Interviewer: A phenylalanine on a loop stands out in this otherwise largely helical site on a bacterial cyclic di-GMP phosphodiesterase. We have the target and a 78-residue minibinder.

The target: MRKHPEIGYRIAMASPEFAPVAEYILAHHERWDGNGYPNRICGENIPLLARILALADAYDAMTQDRVYRKALPRDVVLNEIRQNSGTQFDPYITAAFLDVLENTNL

The starting binder: ESKKEEFKKEINKGASELSPSERKQIIFLIAALSGVKAVSPDEIIEEIFKEGGFEEILRIAKIAIALLKKIRKEKKNQ

Structure prediction before any mutation:
């Protein structure tokens, strides 16, 4: 129950201060390769923060213990991210993220 | 209360190159993606601390801020 992008979208649409970001909230379902939804936008047409949060959320989900699964080993997580670069994830953000991980302990 | 101030410090520390509006937008987006129930943008911080989801939100925010800083640094070097 922690991830309800529809709830965040509705809250953003109800607030003039955050209405401009409502499309970013919905855009995190879009894929870099254009095979996402709802608008099937691709590449840099997807808002930058949506692309960043898609990757950050995926990394957190893989590196934290779940009720039904222990956290994945670091090398498994990195390989999964690499395998989805250029398809699900922005390849430039992916490369930057891998550099960050090599130089920090995130 | 001390956890609330610590959360604000970590976000402000990592977001030193971001405008106040950008910081609010990042916090709101992370809360929305993390499933925190918030009834308005003005209540987002209070709801995060009521629901007890601040650790997850802080982890994701740190990742997002580190990525944004990295990307901005690369743009400056172009």
């Amino acid at each position: 129950m922690r991830k309800h992008p529809e709830i965040g979208y509705r809250i953003a649409m109800a607030s003039p201060e955050f209405a401009p970001v409502a499309e970013y909230i919905l855009a995190h379902h879009e894929r870099w390769d254009g095979n996402g939804y709802p608008n099937r936008i691709c590449g840099e047409n997807i808002p930058l923060l949506a692309r960043i949060l898609a990757l950050a959320d995926a990394y957190d989900a893989m590196t934290q213990d779940r009720v039904y699964r222990k956290a994945l080993p670091r090398d498994v997580v990195l390989n999964e991210i690499r395998q989805n670069s250029g398809t699900q994830f922005d390849p430039y953000i992916t490369a930057a993220f891998l550099d960050v991980l090599e130089n920090t302990n995130l | 209360e001390s956890k609330k101030e610590e959360f604000k410090k970590e976000i402000n520390k990592g977001a030193s190159e971001l405008s106040p509006s950008e910081r609010k937008q990042i916090i709101f987006l992370i809360a929305a993606l993390s499933g925190v129930k918030a009834v308005s943008p003005d209540e987002i911080i209070e709801e995060i601390f009521k629901e007890g989801g601040f650790e997850e939100i802080l982890r994701i925010a740190k990742i997002a801020i580190a990525l944004l800083k990295k990307i901005r640094k690369e743009k400056k070097n172009q």

How do they meet?

Designer: That residue is the target's Phe18. The binder's second helix lies against it and the nearby Val21 and Ile25. Its fourth helix covers a hydrophobic patch including the target's Ile52, Ile93 and Phe97, bordered by Asp60 and Asp99. Every structure and binding verdict here comes from computation, with nothing measured.

Interviewer: What does Lys37→Tyr do to the binder?

Designer: Lys37 sits in a loop with no steady hold on the target. The replacement is predicted to be beneficial, and this mutant becomes the parent, the design to beat. Tyr37 rests on the target's Gly8 and Ile11, although binder contacts with Phe18 and Ala12 are lost elsewhere. The ring probably covers nonpolar surface better than a flexible, charged lysine.

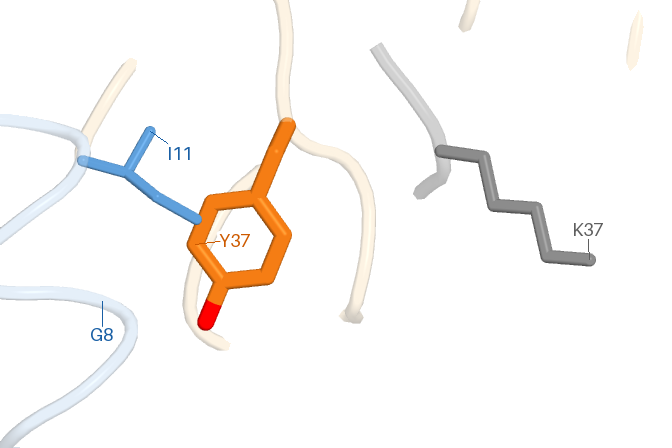
Lys37→Tyr near the target's Gly8 and Ile11, with the old binder laid onto the new pose, the old side chain gray, the new one orange and target residues blue. Only one of the repeated predictions is pictured each time, with dashes for its possible hydrogen bonds; only those that persist from model to model count as bonds in the text.

Interviewer: And Gly14→Tyr/Gly53→Glu/Ala64→Met?

Designer: Neither glycine has a lasting contact, while Ala64, in the fourth helix, grazes the target's Ile52, Leu53 and Ala56. The mutant ranks better, so all three carry forward. Met64 settles against Ile52 and Leu53, whereas Tyr14 and Glu53 stay off the target. The binder's Ala32 and Tyr37 also reach Phe18, while its Ile30 leaves Leu53. Methionine may fill space that alanine leaves empty, but the credit cannot be assigned to it alone.

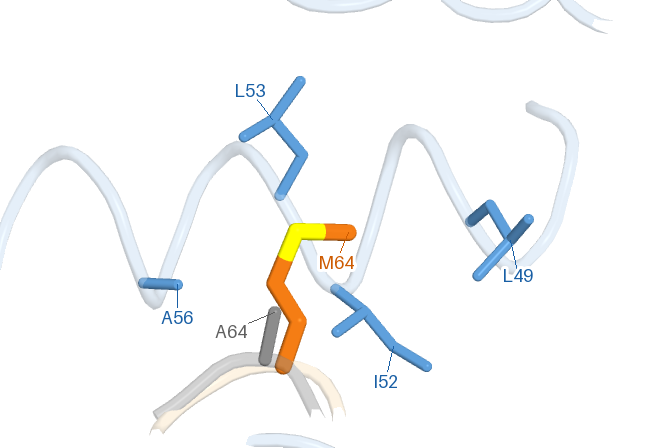
Ala64→Met with the target's Leu49, Ile52, Leu53 and Ala56.

Interviewer: What about Ala15→Pro/Val39→Pro/Glu51→Ser?

Designer: Only Val39, in a loop, brushes the target, at Glu17. The combination is superior by the score and is the new parent. Pro39 makes the same faint contact, the other two make no steady one, and the binder's Ile44 now meets Glu17. Contacts explain little here, though prolines might stiffen the loops.

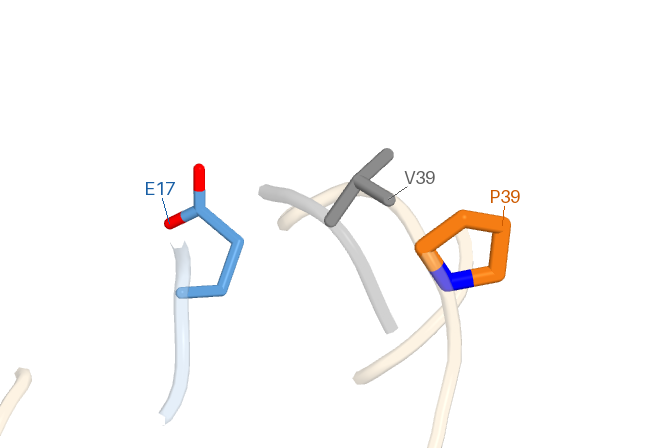
Val39→Pro beside the target's Glu17.

Interviewer: Take Ala32→Arg/Lys62→Gly/Leu68→Lys.

Designer: Ala32, in the second helix, lies on the target's Phe18. In the fourth, Leu68 lies on the target's Ile52, and Lys62 has no regular partner. This mutant is predicted to impair binding severely, and the parent stays. No reliable pose emerges, so there are no new contacts to read. Charges on hydrophobic surface and a helix-loosening glycine are all plausible causes.

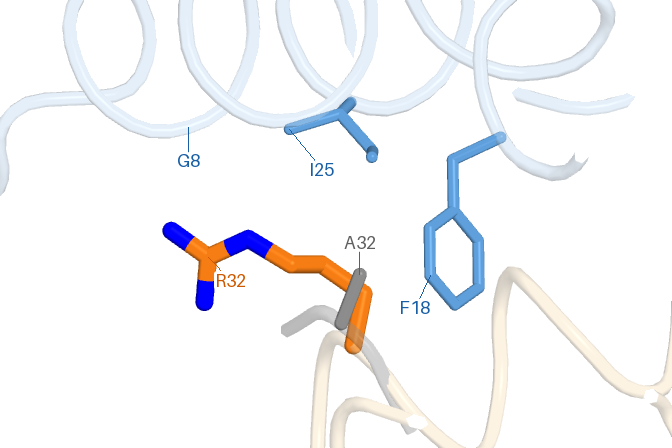
Ala32→Arg with the target's Gly8, Phe18 and Ile25.

Interviewer: How does Leu67→Phe fare?

Designer: Leu67, in the fourth helix, nestles among the target's Ile52, Ile93, Ala96 and Phe97. The mutant ranks far worse and is dropped. The phenylalanine keeps those neighbors and adds the target's Leu55, so lost contact is not the explanation. I infer that a larger, rigid ring fits this pocket poorly.

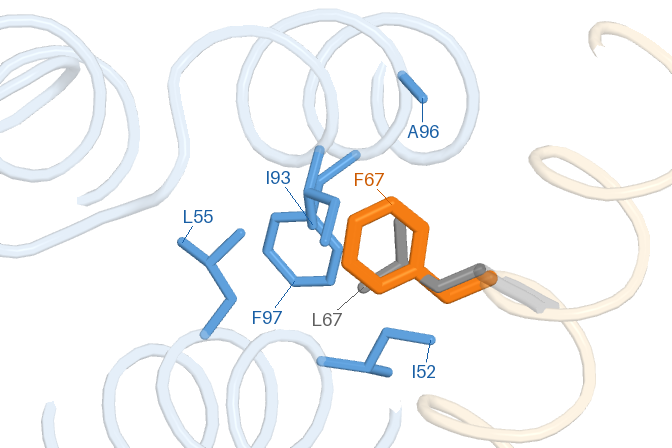
Leu67→Phe among the target's Ile52, Leu55, Ile93, Ala96 and Phe97.

Interviewer: And its neighbor, Ala66→Leu?

Designer: Ala66 only just reaches the target's Val100 and Leu106. Leucine is predicted to improve binding and joins the parent. It presses against both residues, though the binder's Ile44 loses its packing with Glu17 and Phe18. This edge of the patch seems to have room for a longer hydrophobic side chain.

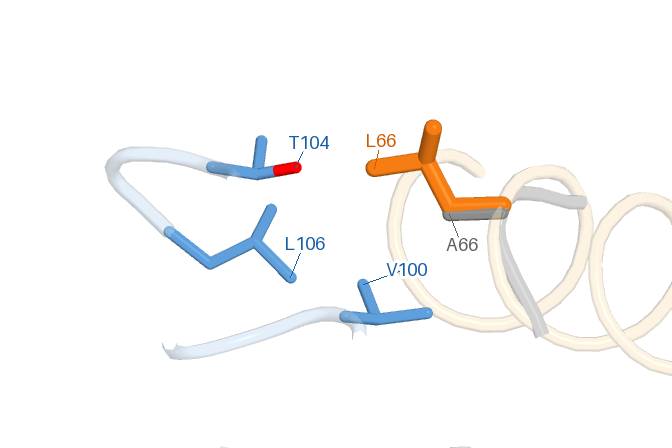
Ala66→Leu with the target's Val100, Thr104 and Leu106.

Interviewer: What happens with Arg59→Tyr/Ile63→Ala/Leu67→Lys?

Designer: All lie in the fourth helix. Arg59 forms a salt bridge with the target's Asp60 and leans on Gln64. Ile63 touches the target's Ala56, Tyr59, Phe97 and Leu106, and Leu67 fills the pocket just described. The combination is predicted to be strongly deleterious and is discarded. Its pose is too uncertain to interpret. Removing a charge pair, shrinking a central side chain and burying a lysine could each contribute.

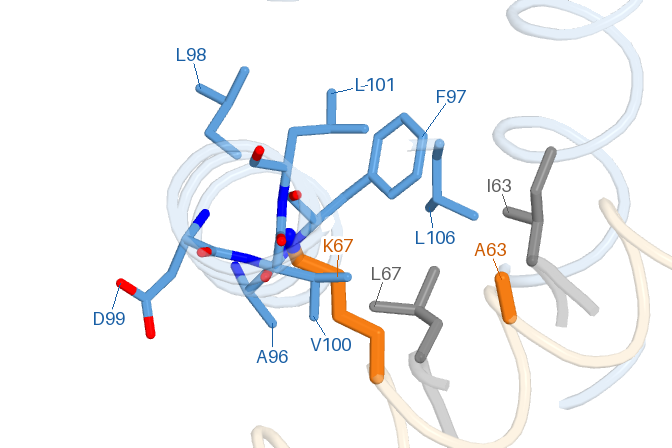
Leu67→Lys and Ile63→Ala, laid onto the earlier design's pose, near the target's Ala96, Phe97, Val100 and Leu106.

Interviewer: What of Leu33→Ser?

Designer: Leu33, in the second helix, contacts the target's Ile25, His28 and Leu53. Serine is inferior by the score, so leucine stays. Only the His28 contact survives, and nearby binder residues trade partners. A small polar group probably leaves the two hydrophobic residues poorly covered.

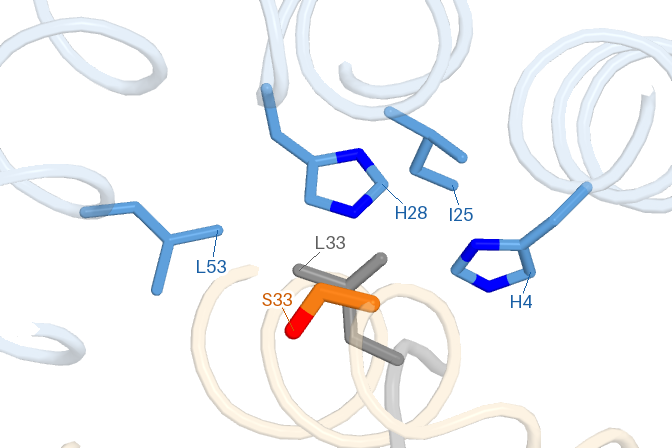
Leu33→Ser with the target's His4, Ile25, His28 and Leu53.

Interviewer: Consider Gln25→His/Tyr37→Arg/Arg59→Gln.

Designer: Gln25, in the second helix, touches the target's Val21 and hydrogen-bonds to Tyr24. Tyr37 covers the target's Ile11 and Phe18, and Arg59 pairs with Asp60. The mutant falls far below the parent by the score and is set aside. His25 meets the target's Pro20, Val21 and Tyr24 without the hydrogen bond, and Arg37 merely skims Phe18. Gln59 hydrogen-bonds to the target's Asp60 and Thr63 but cannot form a salt bridge. The binder's Lys24 also loses its bridge to Glu17. Any of these losses could matter.

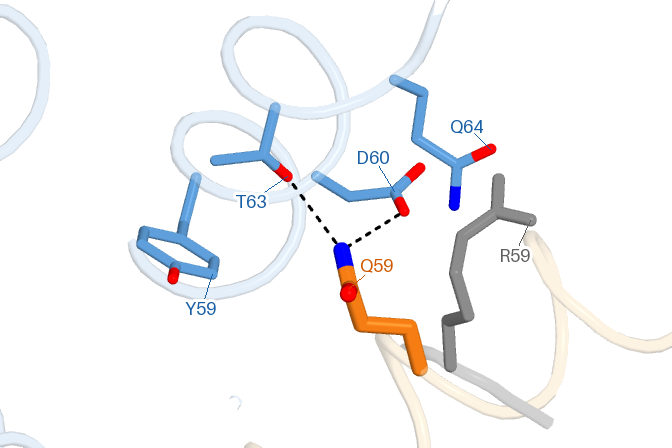
Arg59→Gln with the target's Tyr59, Asp60, Thr63 and Gln64.

Interviewer: How about Lys70→His?

Designer: Lys70, in the fourth helix, lies along the target's Ala96 and Val100 and forms a salt bridge with Asp99. The replacement is predicted to be neutral, and the parent keeps lysine. Histidine retains Ala96 and Val100 but gives up Asp99. That suggests the bridge is dispensable while the packing remains.

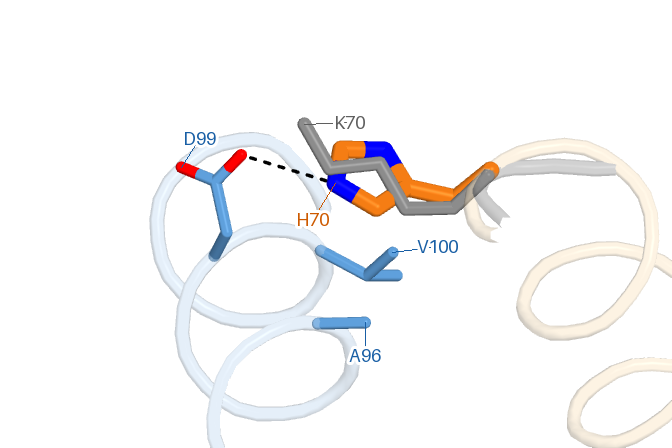
Lys70→His with the target's Ala96, Asp99 and Val100.

Interviewer: And Arg72→Ala?

Designer: Arg72 is in the fourth helix, with no persistent target contact. The mutant ranks worse and is not kept. Alanine has no such contact either. Elsewhere the binder's Ile71 leaves the target's Ile93, while its Ile26 and Leu29 gain Leu49. The contacts offer no clear explanation, though the arginine may support the binder's own fold.

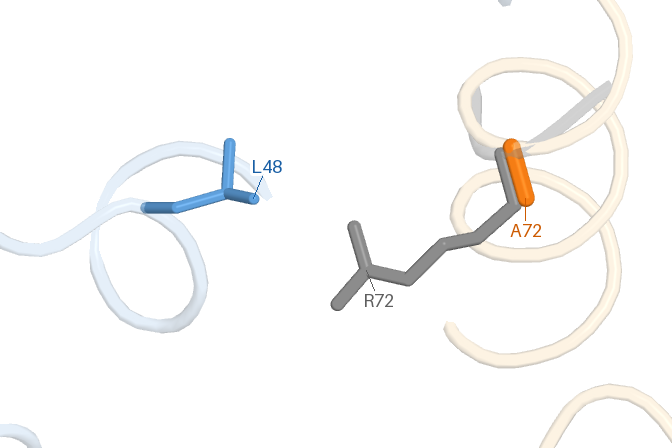
Arg72→Ala with the target's Leu48.

Interviewer: What comes of Ile44→Met/Leu66→Gly/Lys70→Ala?

Designer: Ile44, in the third helix, hardly touches the target's Phe18. Leu66 covers the target's Val100 and Leu106, and Lys70 spans Ala96, Asp99 and Val100. Predicted binding is greatly impaired, so the parent stands. Met44 does settle on Phe18, but Gly66 and Ala70 scarcely reach the target, and the binder's Ile63 loses Leu106. Uncovering that edge probably outweighs any gain, and glycine may also weaken the helix.

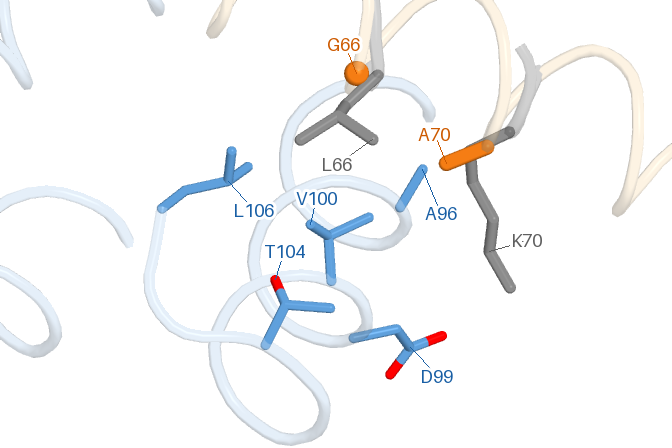
Lys70→Ala and Leu66→Gly with the target's Ala96, Asp99, Val100 and Leu106.

Interviewer: Now Gln25→Met/Ala38→Gln/Arg59→Lys?

Designer: Gln25 has its hydrogen bond to the target's Tyr24, the loop residue Ala38 grazes Phe18, and Arg59 bridges to Asp60. By the score this mutant is far inferior, and it goes no further. Met25 touches the target's Val21 and Tyr24 without hydrogen bonding, and Gln38 still only grazes Phe18. Lys59 turns to the target's Tyr59 and Thr63, leaving Asp60, and the binder's Lys24 loses its bridge to Glu17. Keeping a positive charge does not preserve the pairing with Asp60, though that may not be the cause.

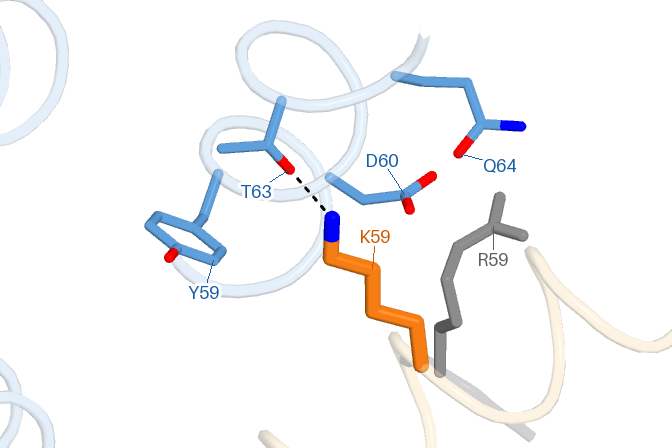
Arg59→Lys with the target's Tyr59, Asp60, Thr63 and Gln64.

Interviewer: What about Phe28→Leu/Arg59→Lys/Met64→Val?

Designer: Phe28, in the second helix, rests on the target's Glu17 and Phe18. Arg59 holds Asp60, and Met64 lies across the target's Ile52 and Leu53. Together the replacements are predicted to be highly deleterious, and none is retained. Leu28 meets the target's Phe18 and Val21, Lys59 again misses Asp60, and Val64 reaches only Ile52. Shorter reach may be the problem, and valine also suits helices poorly.

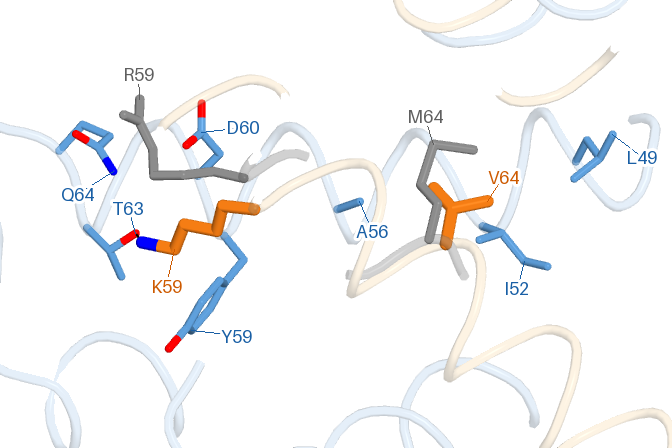
Arg59→Lys and Met64→Val with the target's Ile52, Tyr59, Asp60 and Thr63.

Interviewer: And Ile60→Trp/Ile63→Met/Met64→Val?

Designer: Ile60, in the fourth helix, lies against the target's Asp60. Ile63 sits among the target's Ala56, Tyr59, Phe97 and Leu106, and Met64 covers Ile52 and Leu53. This mutant ranks much worse, leaving the parent unchanged. Trp60 spreads over the target's Lys3, Leu53, Ala56 and Asp57 and hydrogen-bonds to Asp60. Met63 keeps the same partners, while Val64 loses Leu53. Contacts around the target's Glu17 and Phe18 shift too. Tryptophan's bulk may displace the binder, but the valine is also a suspect.

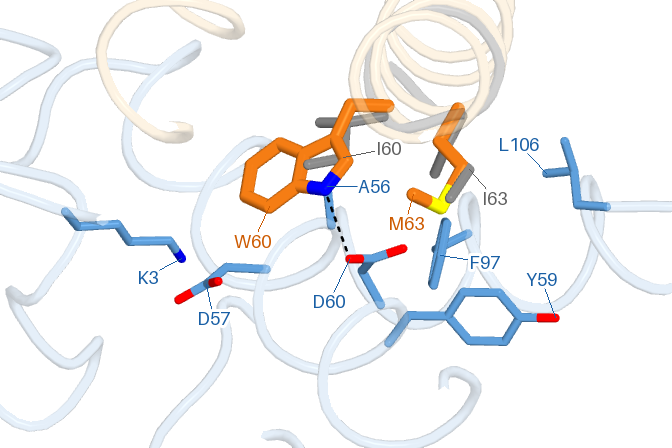
Ile63→Met and Ile60→Trp with the target's Lys3, Ala56, Asp57, Tyr59, Asp60 and Phe97.

Interviewer: What does Leu68→Asn do?

Designer: Leu68 rests on the target's Ile52. Asparagine is predicted to impair binding sharply and is rejected. It still touches Ile52, so the loss probably reflects chemistry: an amide is costly to bury against hydrocarbon, and asparagine favors helices less than leucine.

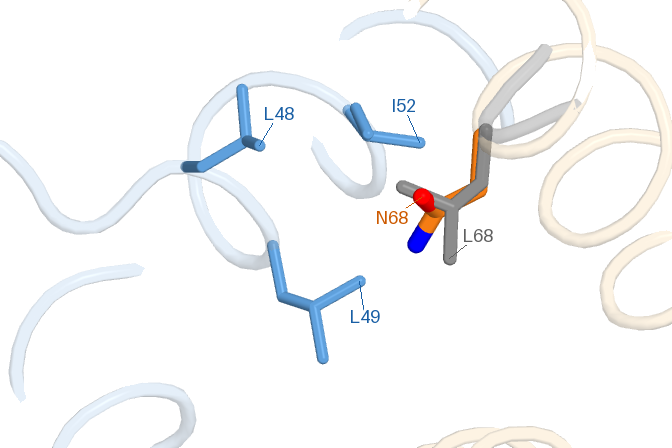
Leu68→Asn with the target's Leu48, Leu49 and Ile52.

Interviewer: Which design is best overall?

Designer: The parent carrying Gly14→Tyr/Ala15→Pro/Lys37→Tyr/Val39→Pro/Glu51→Ser/Gly53→Glu/Ala64→Met/Ala66→Leu. It ranks far better than the start, with a confidently predicted interface.

Its sequence: ESKKEEFKKEINKYPSELSPSERKQIIFLIAALSGVYAPSPDEIIEEIFKSGEFEEILRIAKIMILLLKKIRKEKKNQ

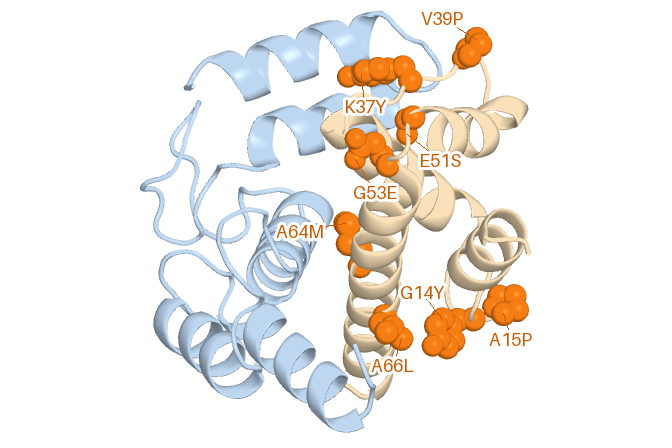
The whole final complex, with the target pale blue, the binder pale orange and side chains that differ from the start as orange spheres.

Interviewer: So what does this target want from a binder?

Designer: The predictions favor well-fitted hydrophobic side chains along the binder's fourth helix: Leu66 on the target's Val100 and Leu106, Leu67 in the pocket by Phe97, and Leu68 on Ile52. They also favor the binder's Leu33 against the target's Ile25 and Leu53, and its Tyr37 over Ile11 and Phe18. Single replacements support each of these.

The binder's Ile63, Met64, Phe28, hydrogen-bonding Gln25 and salt-bridging Arg59 look worth keeping, but that evidence comes only from combined replacements. Binder position 70 tolerates histidine, while Arg72 is preferred to alanine despite making no steady contact.

The predictions disfavor small polar residues at binder positions 33 and 68, phenylalanine at 67 and, less certainly, charges on the hydrophobic face or glycines in the fourth helix. Extra bulk is favored where a side chain falls short of nonpolar surface, but touching more of the target does not by itself improve predicted binding.